Q: A methionine at the very tip of the target chain touches both chains of this antibody Fv. The target is a bacterial HTH-like domain-containing protein.

Target: MTEKDLGKILKEMHDKAEEGFESTNILLFGIEFAQIILKQNYKSTNIVRASGLHPSYSIELRKGVKLSKFVRPI

Starting binder: VH: QVQLVQSGAEVKKPGSSVKVSCKASGGTFRDYAIHWVRQAPGQGLEWMGIILLRIGTTYYNQRFKGRVTITADESTSTAYMELSSLRSEDTAVYYCARTDRDDYDSQYMDVWGQGTLVTVSS VL: DIVMTQTPLSLSVTPGQPASISCRSSQSLLTSAGTNVLHWYLQKPGQSPQLLIYEASNRASGVPDRFSGSGSGTDFTLKISRVEAEDVGVYYCMQFFELPPTFGQGTKLEIK

Predicted structure:
């Protein structure tokens, strides 16, 4: 999966979120795809840009990637 | 052993919808990605879409233009694929297949259902 | 979409002889981590597909060592060192380097 593909999935993940949980779903995405992002040296800013979402979501995506060392989605 | 068991064959009229089920057993359903792949008679394999069960997100092949919907019921370990506005060209065997996402970077389908024949005729 | 091209489309082999199937992609399947996201499947007559080789060269569980995969980037090969009767069916390569995943047209293997 490419940065463009991850951006498409991120957009879907954001758009399906319950009101007020958009950032939470960005974190969950980051946890789920952390291994691909880290192994491929992908940039959170490129993924968020490909999603068409607001650039500030790159901060939440990076937090999700870091959290993957400690947690996984239930 | 991990198994995927699909619902039985269906005969449908053009313009109707079909919903095929795929029940998983023998593993941790929540860690799966479930793919749907179809094969028209005498033809090759065509990927339709995926659901990632751990995060509950879907992605569809744009060739189906929103006619396909993939869902899951975690309480029954069952995934579903619904194809709407059926045409004769949709006559095919429909397969579900899993990727075990337990190791997070797996990107291959290692267990397949037996297939479900859907025949669309007037 | 990435186009996957298999050659030959049909192969007839005497039992005990080797077989080789080529798969070529319209763009590289090699990730920056050095992984080729290319897989091989066998569909035996009347059966669903089954995984043979993942990531170009790794045999799936239970696959005999007479099956081997090789190649990188755009050119990949599946080899059967000594074809057996149970090897008949259609062989597919598949990429998951990008969405949507795509399959080759298939190579039908028959025993003559």
């Amino acid at each position: 999966m490419t940065e463009k593909d991850l951006g498409k999935i991120l957009k879907e993940m954001h758009d399906k979120a319950e009101e007020g949980f958009e950032s939470t779903n960005i974190l969950l995405f980051g946890i789920e795809f952390a291994q691909i992002i880290l192994k491929q040296n992908y940039k959170s800013t490129n993924i968020v840009r490909a999603s068409g979402l607001h650039p500030s979501y790159s901060i939440e995506l990076r937090k999700g990637v870091k959290l993957s060392k400690f947690v996984r989605p239930i | 052993q991990v198994q995927l068991v699909q619902s039985g064959a269906e005969v449908k009229k053009p313009g109707s919808s079909v919903k095929v089920s795929c029940k998983a057993s023998g593993g941790t359903f929540r860690d799966y990605a479930i793919h749907w792949v179809r094969q028209a008679p005498g033809q090759g394999l065509e990927w339709m879409g995926i659901i990632l069960l751990r995060i509950g997100t879907t992605y569809y092949n744009q060739r189906f233009k929103g006619r396909v919907t993939i869902t899951a019921d975690e309480s029954t370990s069952t995934a579903y694929m619904e194809l709407s506005s059926l045409r004769s060209e949709d006559t095919a065997v429909y397969y579900c297949a899993r990727t075990d996402r337990d190791d997070y970077d797996s990107q291959y389908m290692d267990v397949w259902g037996q297939g479900t024949l859907v025949t669309v005729s007037s | 979409d990435i186009v996957m091209t298999q050659t030959p489309l049909s192969l007839s082999v005497t039992p005990g002889q080797p077989a080789s199937i080529s798969c070529r992609s319209s763009q590289s399947l090699l990730t920056s981590a050095g992984t080729n996201v290319l897989h091989w499947y066998l569909q035996k007559p009347g059966q669903s597909p089954q995984l043979l080789i993942y990531e170009a060269s790794n045999r799936a569980s239970g696959v005999p060592d007479r099956f081997s995969g090789s190649g990188s980037g755009t050119d990949f090969t599946l080899k059967i060192s000594r074809v057996e009767a149970e090897d008949v069916g259609v062989y597919y390569c598949m990429q998951f380097f990008e969405l949507p995943p795509t399959f080759g047209q298939g190579t039908k293997l028959e025993i003559k």

How should I read the variants?

A: Every structure and binding effect here is a model's prediction, not an experimental finding. Binder residues carry HC or LC, for heavy or light chain, and unprefixed residues are the target's. Numbering runs sequentially along each chain. Each variant is compared with the parent sequence, the best design so far.

Q: Could LC p.Thr31Asn cost the binder some of its grip?

A: No, the predicted grip tightens greatly, and this becomes the parent sequence. In CDR-L1, threonine touches Gln40 and hydrogen-bonds to it, while asparagine keeps the contact without the bond. HC Asp102 also loses its salt bridge to Arg72. These contacts don't explain the gain.

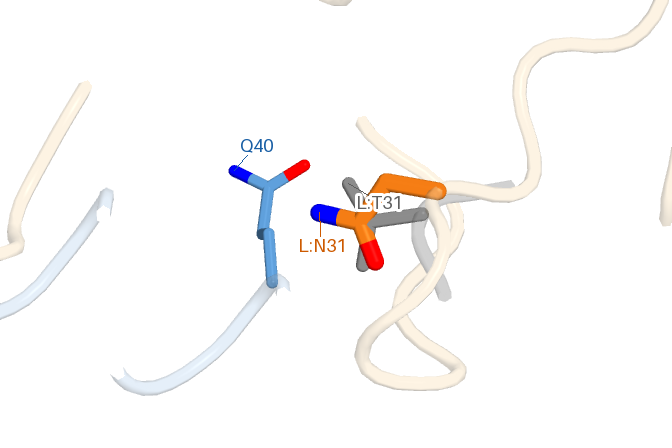
LC p.Thr31Asn beside Gln40, with the old side chain gray, the new one orange and the target's residues blue. These views use one predicted model apiece and draw its polar contacts as dashes; the description keeps to bonds found in a majority of the models.

Q: Tell me plainly whether HC p.Arg101Lys helps or harms binding.

A: Neither, really, in the model, so arginine stays. This CDR-H3 arginine forms a salt bridge with Glu32 and hydrogen-bonds to its backbone. Lysine does neither and sits near the similarly charged Arg72, so those bonds appear dispensable.

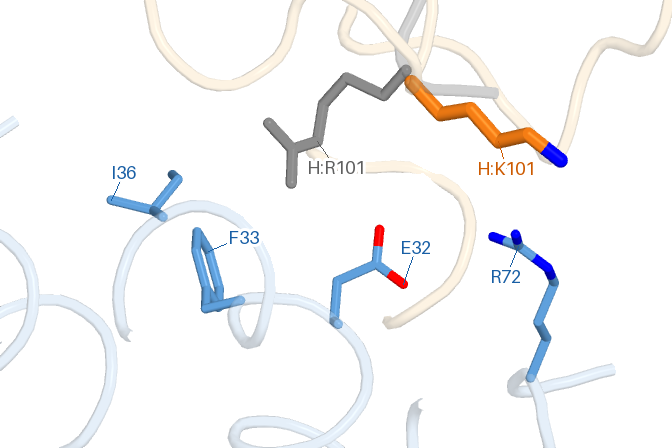
HC p.Arg101Lys with target Glu32, Phe33, Ile36 and Arg72.

Q: How does HC p.Leu52Ile change affinity?

A: It probably leaves it unchanged, by prediction, and isn't kept. Leucine in CDR-H2 rests against Phe33. Isoleucine, similarly sized and hydrophobic, does too, and also reaches Glu32 without evident benefit.

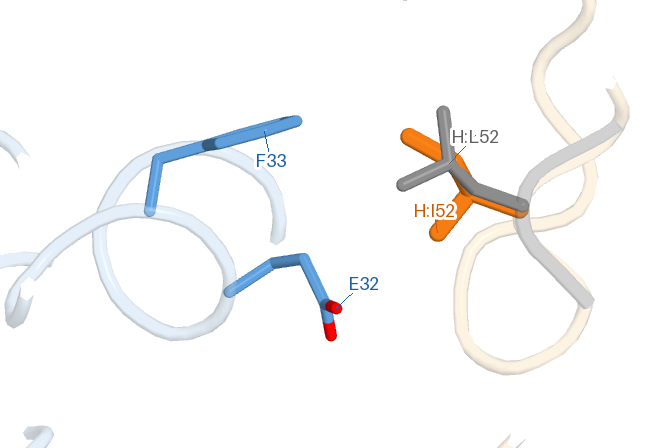
HC p.Leu52Ile with target Glu32 and Phe33.

Q: Could LC p.Ser32Asn loosen the binder's hold?

A: No, the modelled hold tightens, and the change carries forward. Both residues hydrogen-bond from CDR-L1 to the Gln40 backbone, but the longer asparagine also lies against Gln40. That closer fit between polar residues may account for the gain.

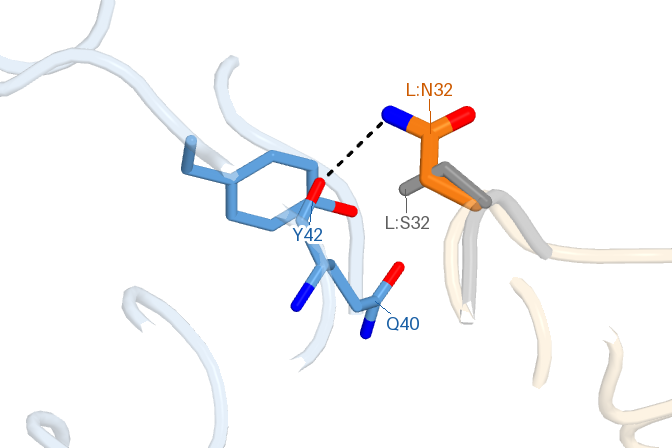
LC p.Ser32Asn with target Gln40 and Tyr42.

Q: Do HC p.Arg30Gln and HC p.Leu52Phe together help or harm?

A: They help predicted binding, and both join the parent sequence. In CDR-H1, glutamine gives up arginine's contact and hydrogen bond with Ile74. At HC 52, phenylalanine extends from Phe33 to Met1 and Ile9, a hydrophobic patch suited to an aromatic ring. Nearby, HC Arg54 trades its Glu32 salt bridge for a hydrogen bond to the Pro73 backbone. Neither change can be credited alone.

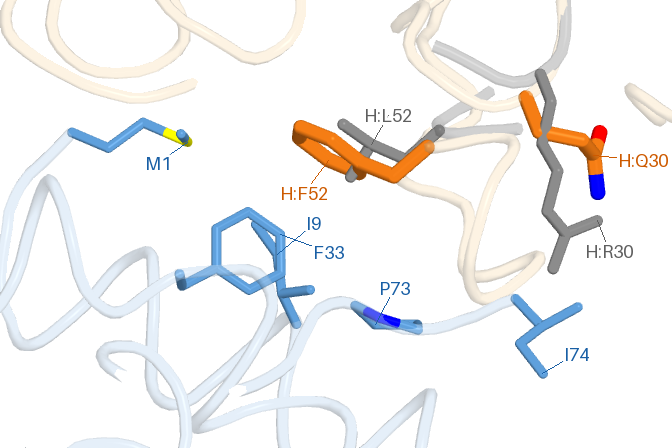
HC p.Leu52Phe and HC p.Arg30Gln with target Met1, Ile9, Phe33, Pro73 and Ile74.

Q: What does HC p.Thr57Ile do to affinity?

A: Computed affinity stays about level, so threonine remains. It already meets Ile9 and Met13 from CDR-H2. Isoleucine adds Glu12 and Lys16, charged neighbours that may offer a hydrophobic side chain little.

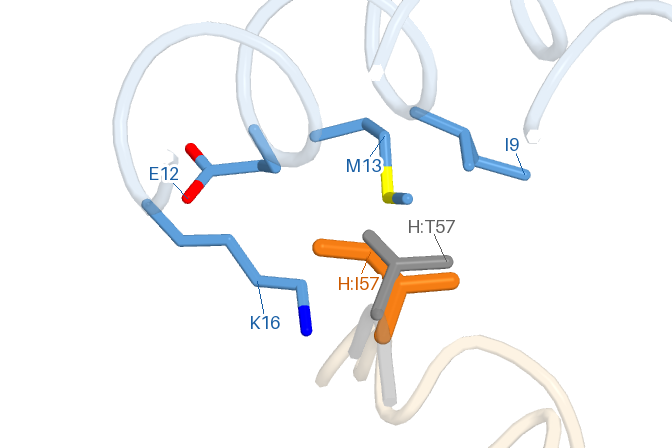
HC p.Thr57Ile with target Ile9, Glu12, Met13 and Lys16.

Q: Could HC p.Phe52Tyr cost some grip?

A: No, the predicted grip stays much as before, and phenylalanine is retained. Tyrosine keeps Phe33 but loses Met1 and Ile9, which cautions against crediting those contacts for the earlier gain.

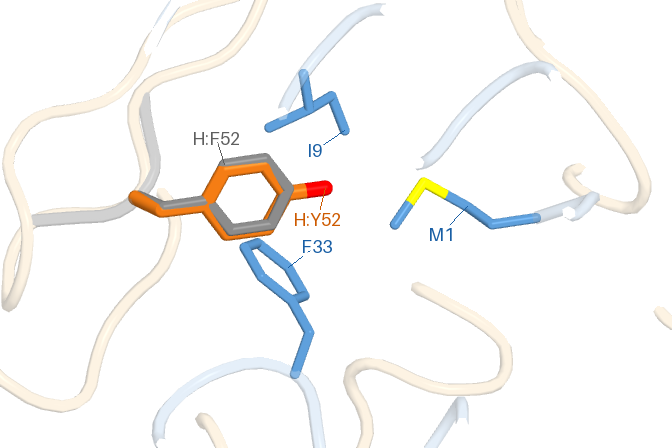
HC p.Phe52Tyr with target Met1, Ile9 and Phe33.

Q: Tell me whether LC p.Asn31Asp helps or harms.

A: Neither, in the model, so asparagine stays. Aspartate keeps the Gln40 contact and adds a hydrogen bond. The less favored threonine also makes such a bond, so the shape shared by asparagine and aspartate may matter more.

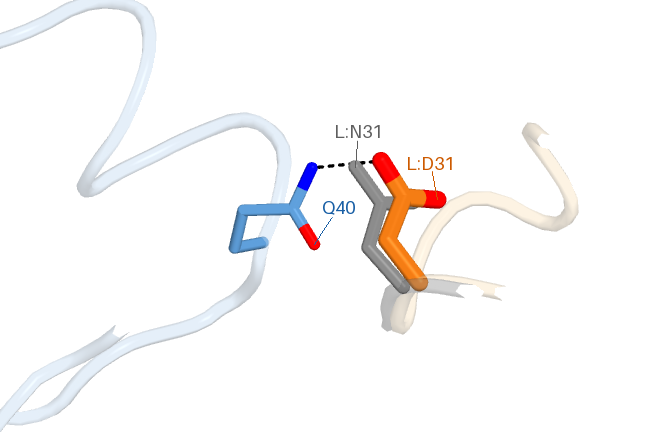
LC p.Asn31Asp with target Gln40.

Q: How does LC p.Leu99Asn change affinity?

A: It is expected to lower it, and is dropped. Leucine in CDR-L3 nestles against Met1 and Asp5. Asparagine keeps the Asp5 contact and the backbone hydrogen bond to it, but loses Met1. A polar amide is probably a poorer partner for that oily side chain.

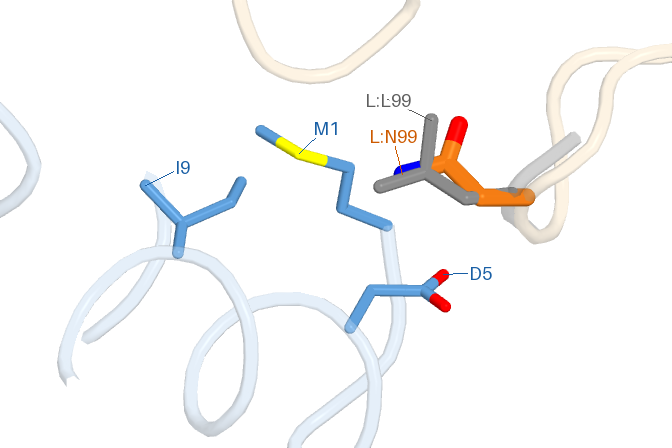
LC p.Leu99Asn with target Met1, Asp5 and Ile9.

Q: Could HC p.Arg54Glu weaken the grip?

A: Yes, the predicted grip loosens sharply, so arginine stays. From CDR-H2 it lies along Glu32, Pro73 and Ile74, hydrogen-bonding to the Pro73 backbone. Glutamate still touches Pro73 and bonds to the Ile74 backbone instead, but loses Glu32. Repulsion between the two acids is a likely cause.

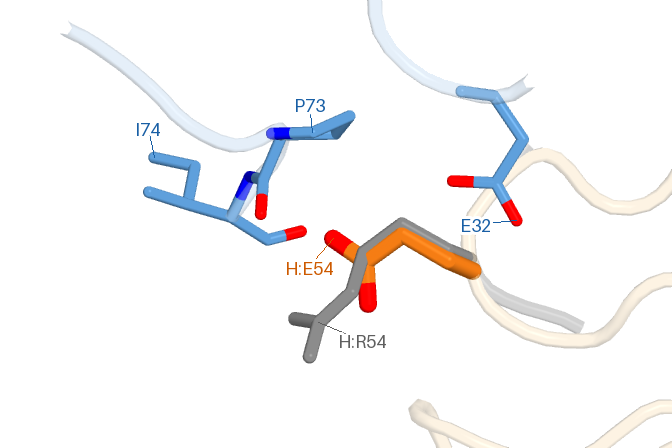
HC p.Arg54Glu with target Glu32, Pro73 and Ile74.

Q: Do HC p.Gly56Asn and LC p.Phe97Ser help or harm as a pair?

A: Neither, really, by prediction, and the parent sequence stands. HC 56 in CDR-H2 still hydrogen-bonds to Lys16, and LC 97 in CDR-L3 to Met1, though serine loses the ring's contact with Thr2. Both bonds use the binder's backbone, which may explain the tolerance.

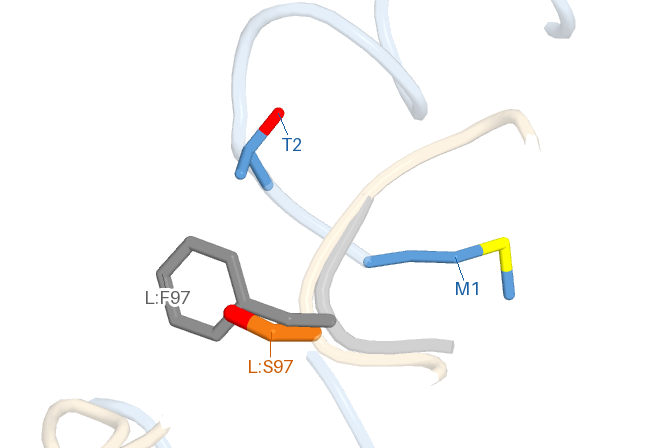
LC p.Phe97Ser with target Met1 and Thr2.

Q: How do HC p.Thr57Met and LC p.Phe96Leu together affect affinity?

A: They lower computed affinity, and neither is kept. Methionine retains Met13 but exchanges Ile9 for the charged Glu12 and Lys16. In CDR-L3, leucine preserves the backbone hydrogen bond with Met1 but loses phenylalanine's close fit against it. Either change, or both, could be responsible.

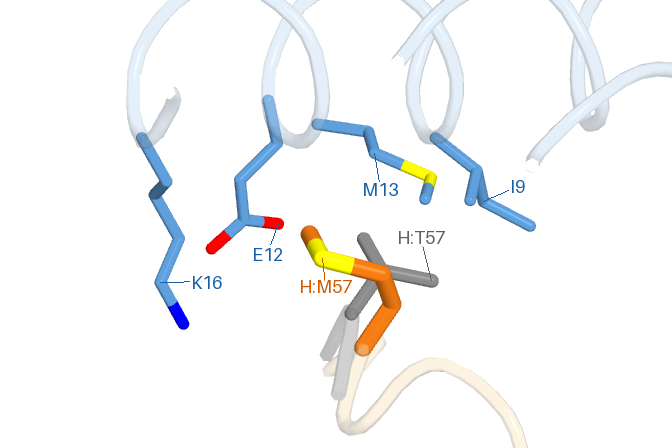
HC p.Thr57Met with target Ile9, Glu12, Met13 and Lys16.

Q: Could LC p.Glu98Tyr cost the binder some hold?

A: Yes, the modelled hold loosens, so glutamate remains. This CDR-L3 residue only grazes Thr2 and Asp5, whereas tyrosine settles against Thr2, and LC Phe97 gains contact with Met1. The added contacts leave the loss unexplained.

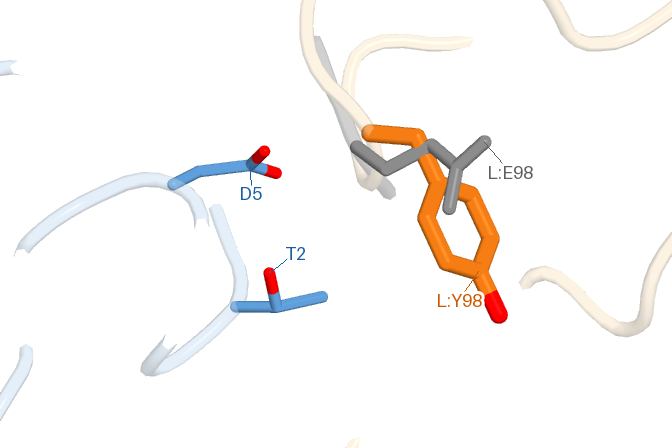
LC p.Glu98Tyr with target Thr2 and Asp5.

Q: Tell me plainly whether LC p.Phe96Gly helps or harms.

A: It helps predicted binding and enters the parent sequence. Phenylalanine presses against Met1 and shares a backbone hydrogen bond with it, while glycine hardly reaches it. HC Asp105 now bonds backbone to backbone with Met1, and HC Tyr59 gains Ile9. Removing the ring may let the target's tip settle toward the heavy chain.

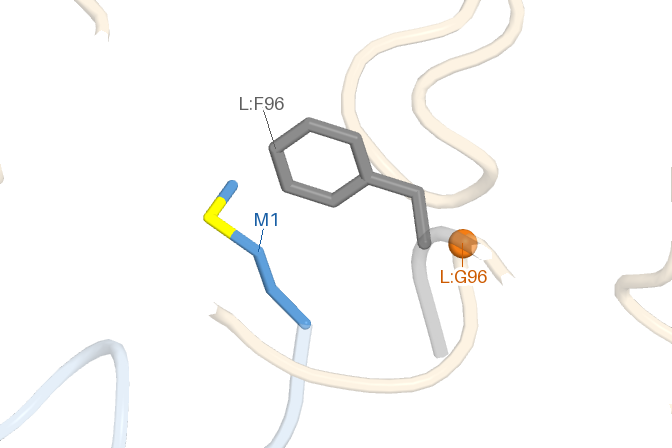
LC p.Phe96Gly with target Met1.

Q: How does HC p.Asp102Tyr change affinity?

A: The prediction is about unchanged, so aspartate stays. Its backbone hydrogen-bonds from CDR-H3 to Gln35, which tyrosine merely brushes, and HC Arg101 no longer rests against Glu32. Neither interaction seems decisive.

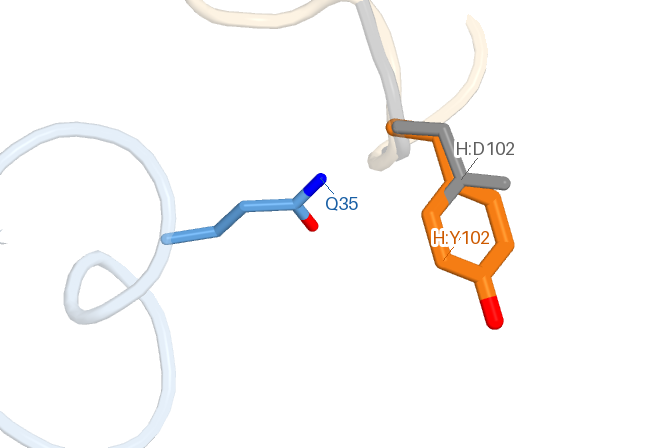
HC p.Asp102Tyr with target Gln35.

Q: Which design ranks highest overall?

A: The one combining HC p.Arg30Gln, HC p.Leu52Phe, LC p.Thr31Asn, LC p.Ser32Asn and LC p.Phe96Gly. Its predicted binding is far better than the starting binder's, and its interface is modelled with confidence.

Sequence: VH: QVQLVQSGAEVKKPGSSVKVSCKASGGTFQDYAIHWVRQAPGQGLEWMGIIFLRIGTTYYNQRFKGRVTITADESTSTAYMELSSLRSEDTAVYYCARTDRDDYDSQYMDVWGQGTLVTVSS VL: DIVMTQTPLSLSVTPGQPASISCRSSQSLLNNAGTNVLHWYLQKPGQSPQLLIYEASNRASGVPDRFSGSGSGTDFTLKISRVEAEDVGVYYCMQGFELPPTFGQGTKLEIK

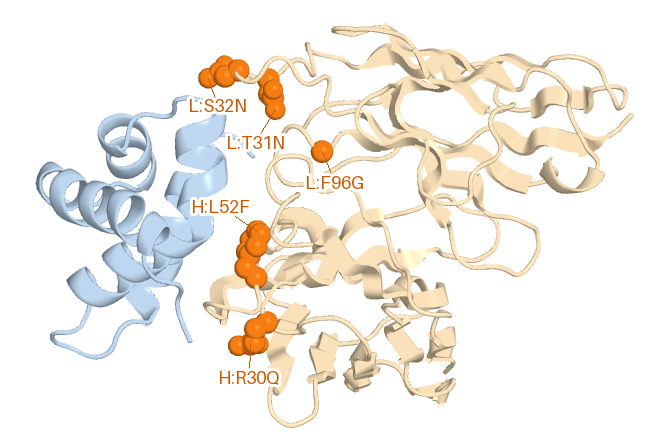
The whole final complex, with the target pale blue, the binder pale orange and side chains that differ from the start as orange spheres.

Q: What does this target want from a binder?

A: Around Gln40, the predictions favor asparagine or aspartate at LC 31 and asparagine at LC 32. Around Met1, they favor hydrophobic leucine at LC 99 and glycine at LC 96, with backbone hydrogen bonds from LC 97 and HC 105.

The hydrophobic patch of Ile9, Met13 and Phe33 is covered by HC Ile55, HC Thr57, HC Tyr59 and an aromatic ring at HC 52, which appears only alongside HC Gln30. HC Arg54 is preferred beside Glu32. Salt bridges join HC Asp31 to Arg72 and HC Asp105 to Lys39, though no variant probes them, while HC 101 and HC 102 tolerate the substitutions tried.

Above all, the predictions disfavor glutamate at HC 54. They also count against asparagine at LC 99, tyrosine at LC 98, and HC Met57 combined with LC Leu96.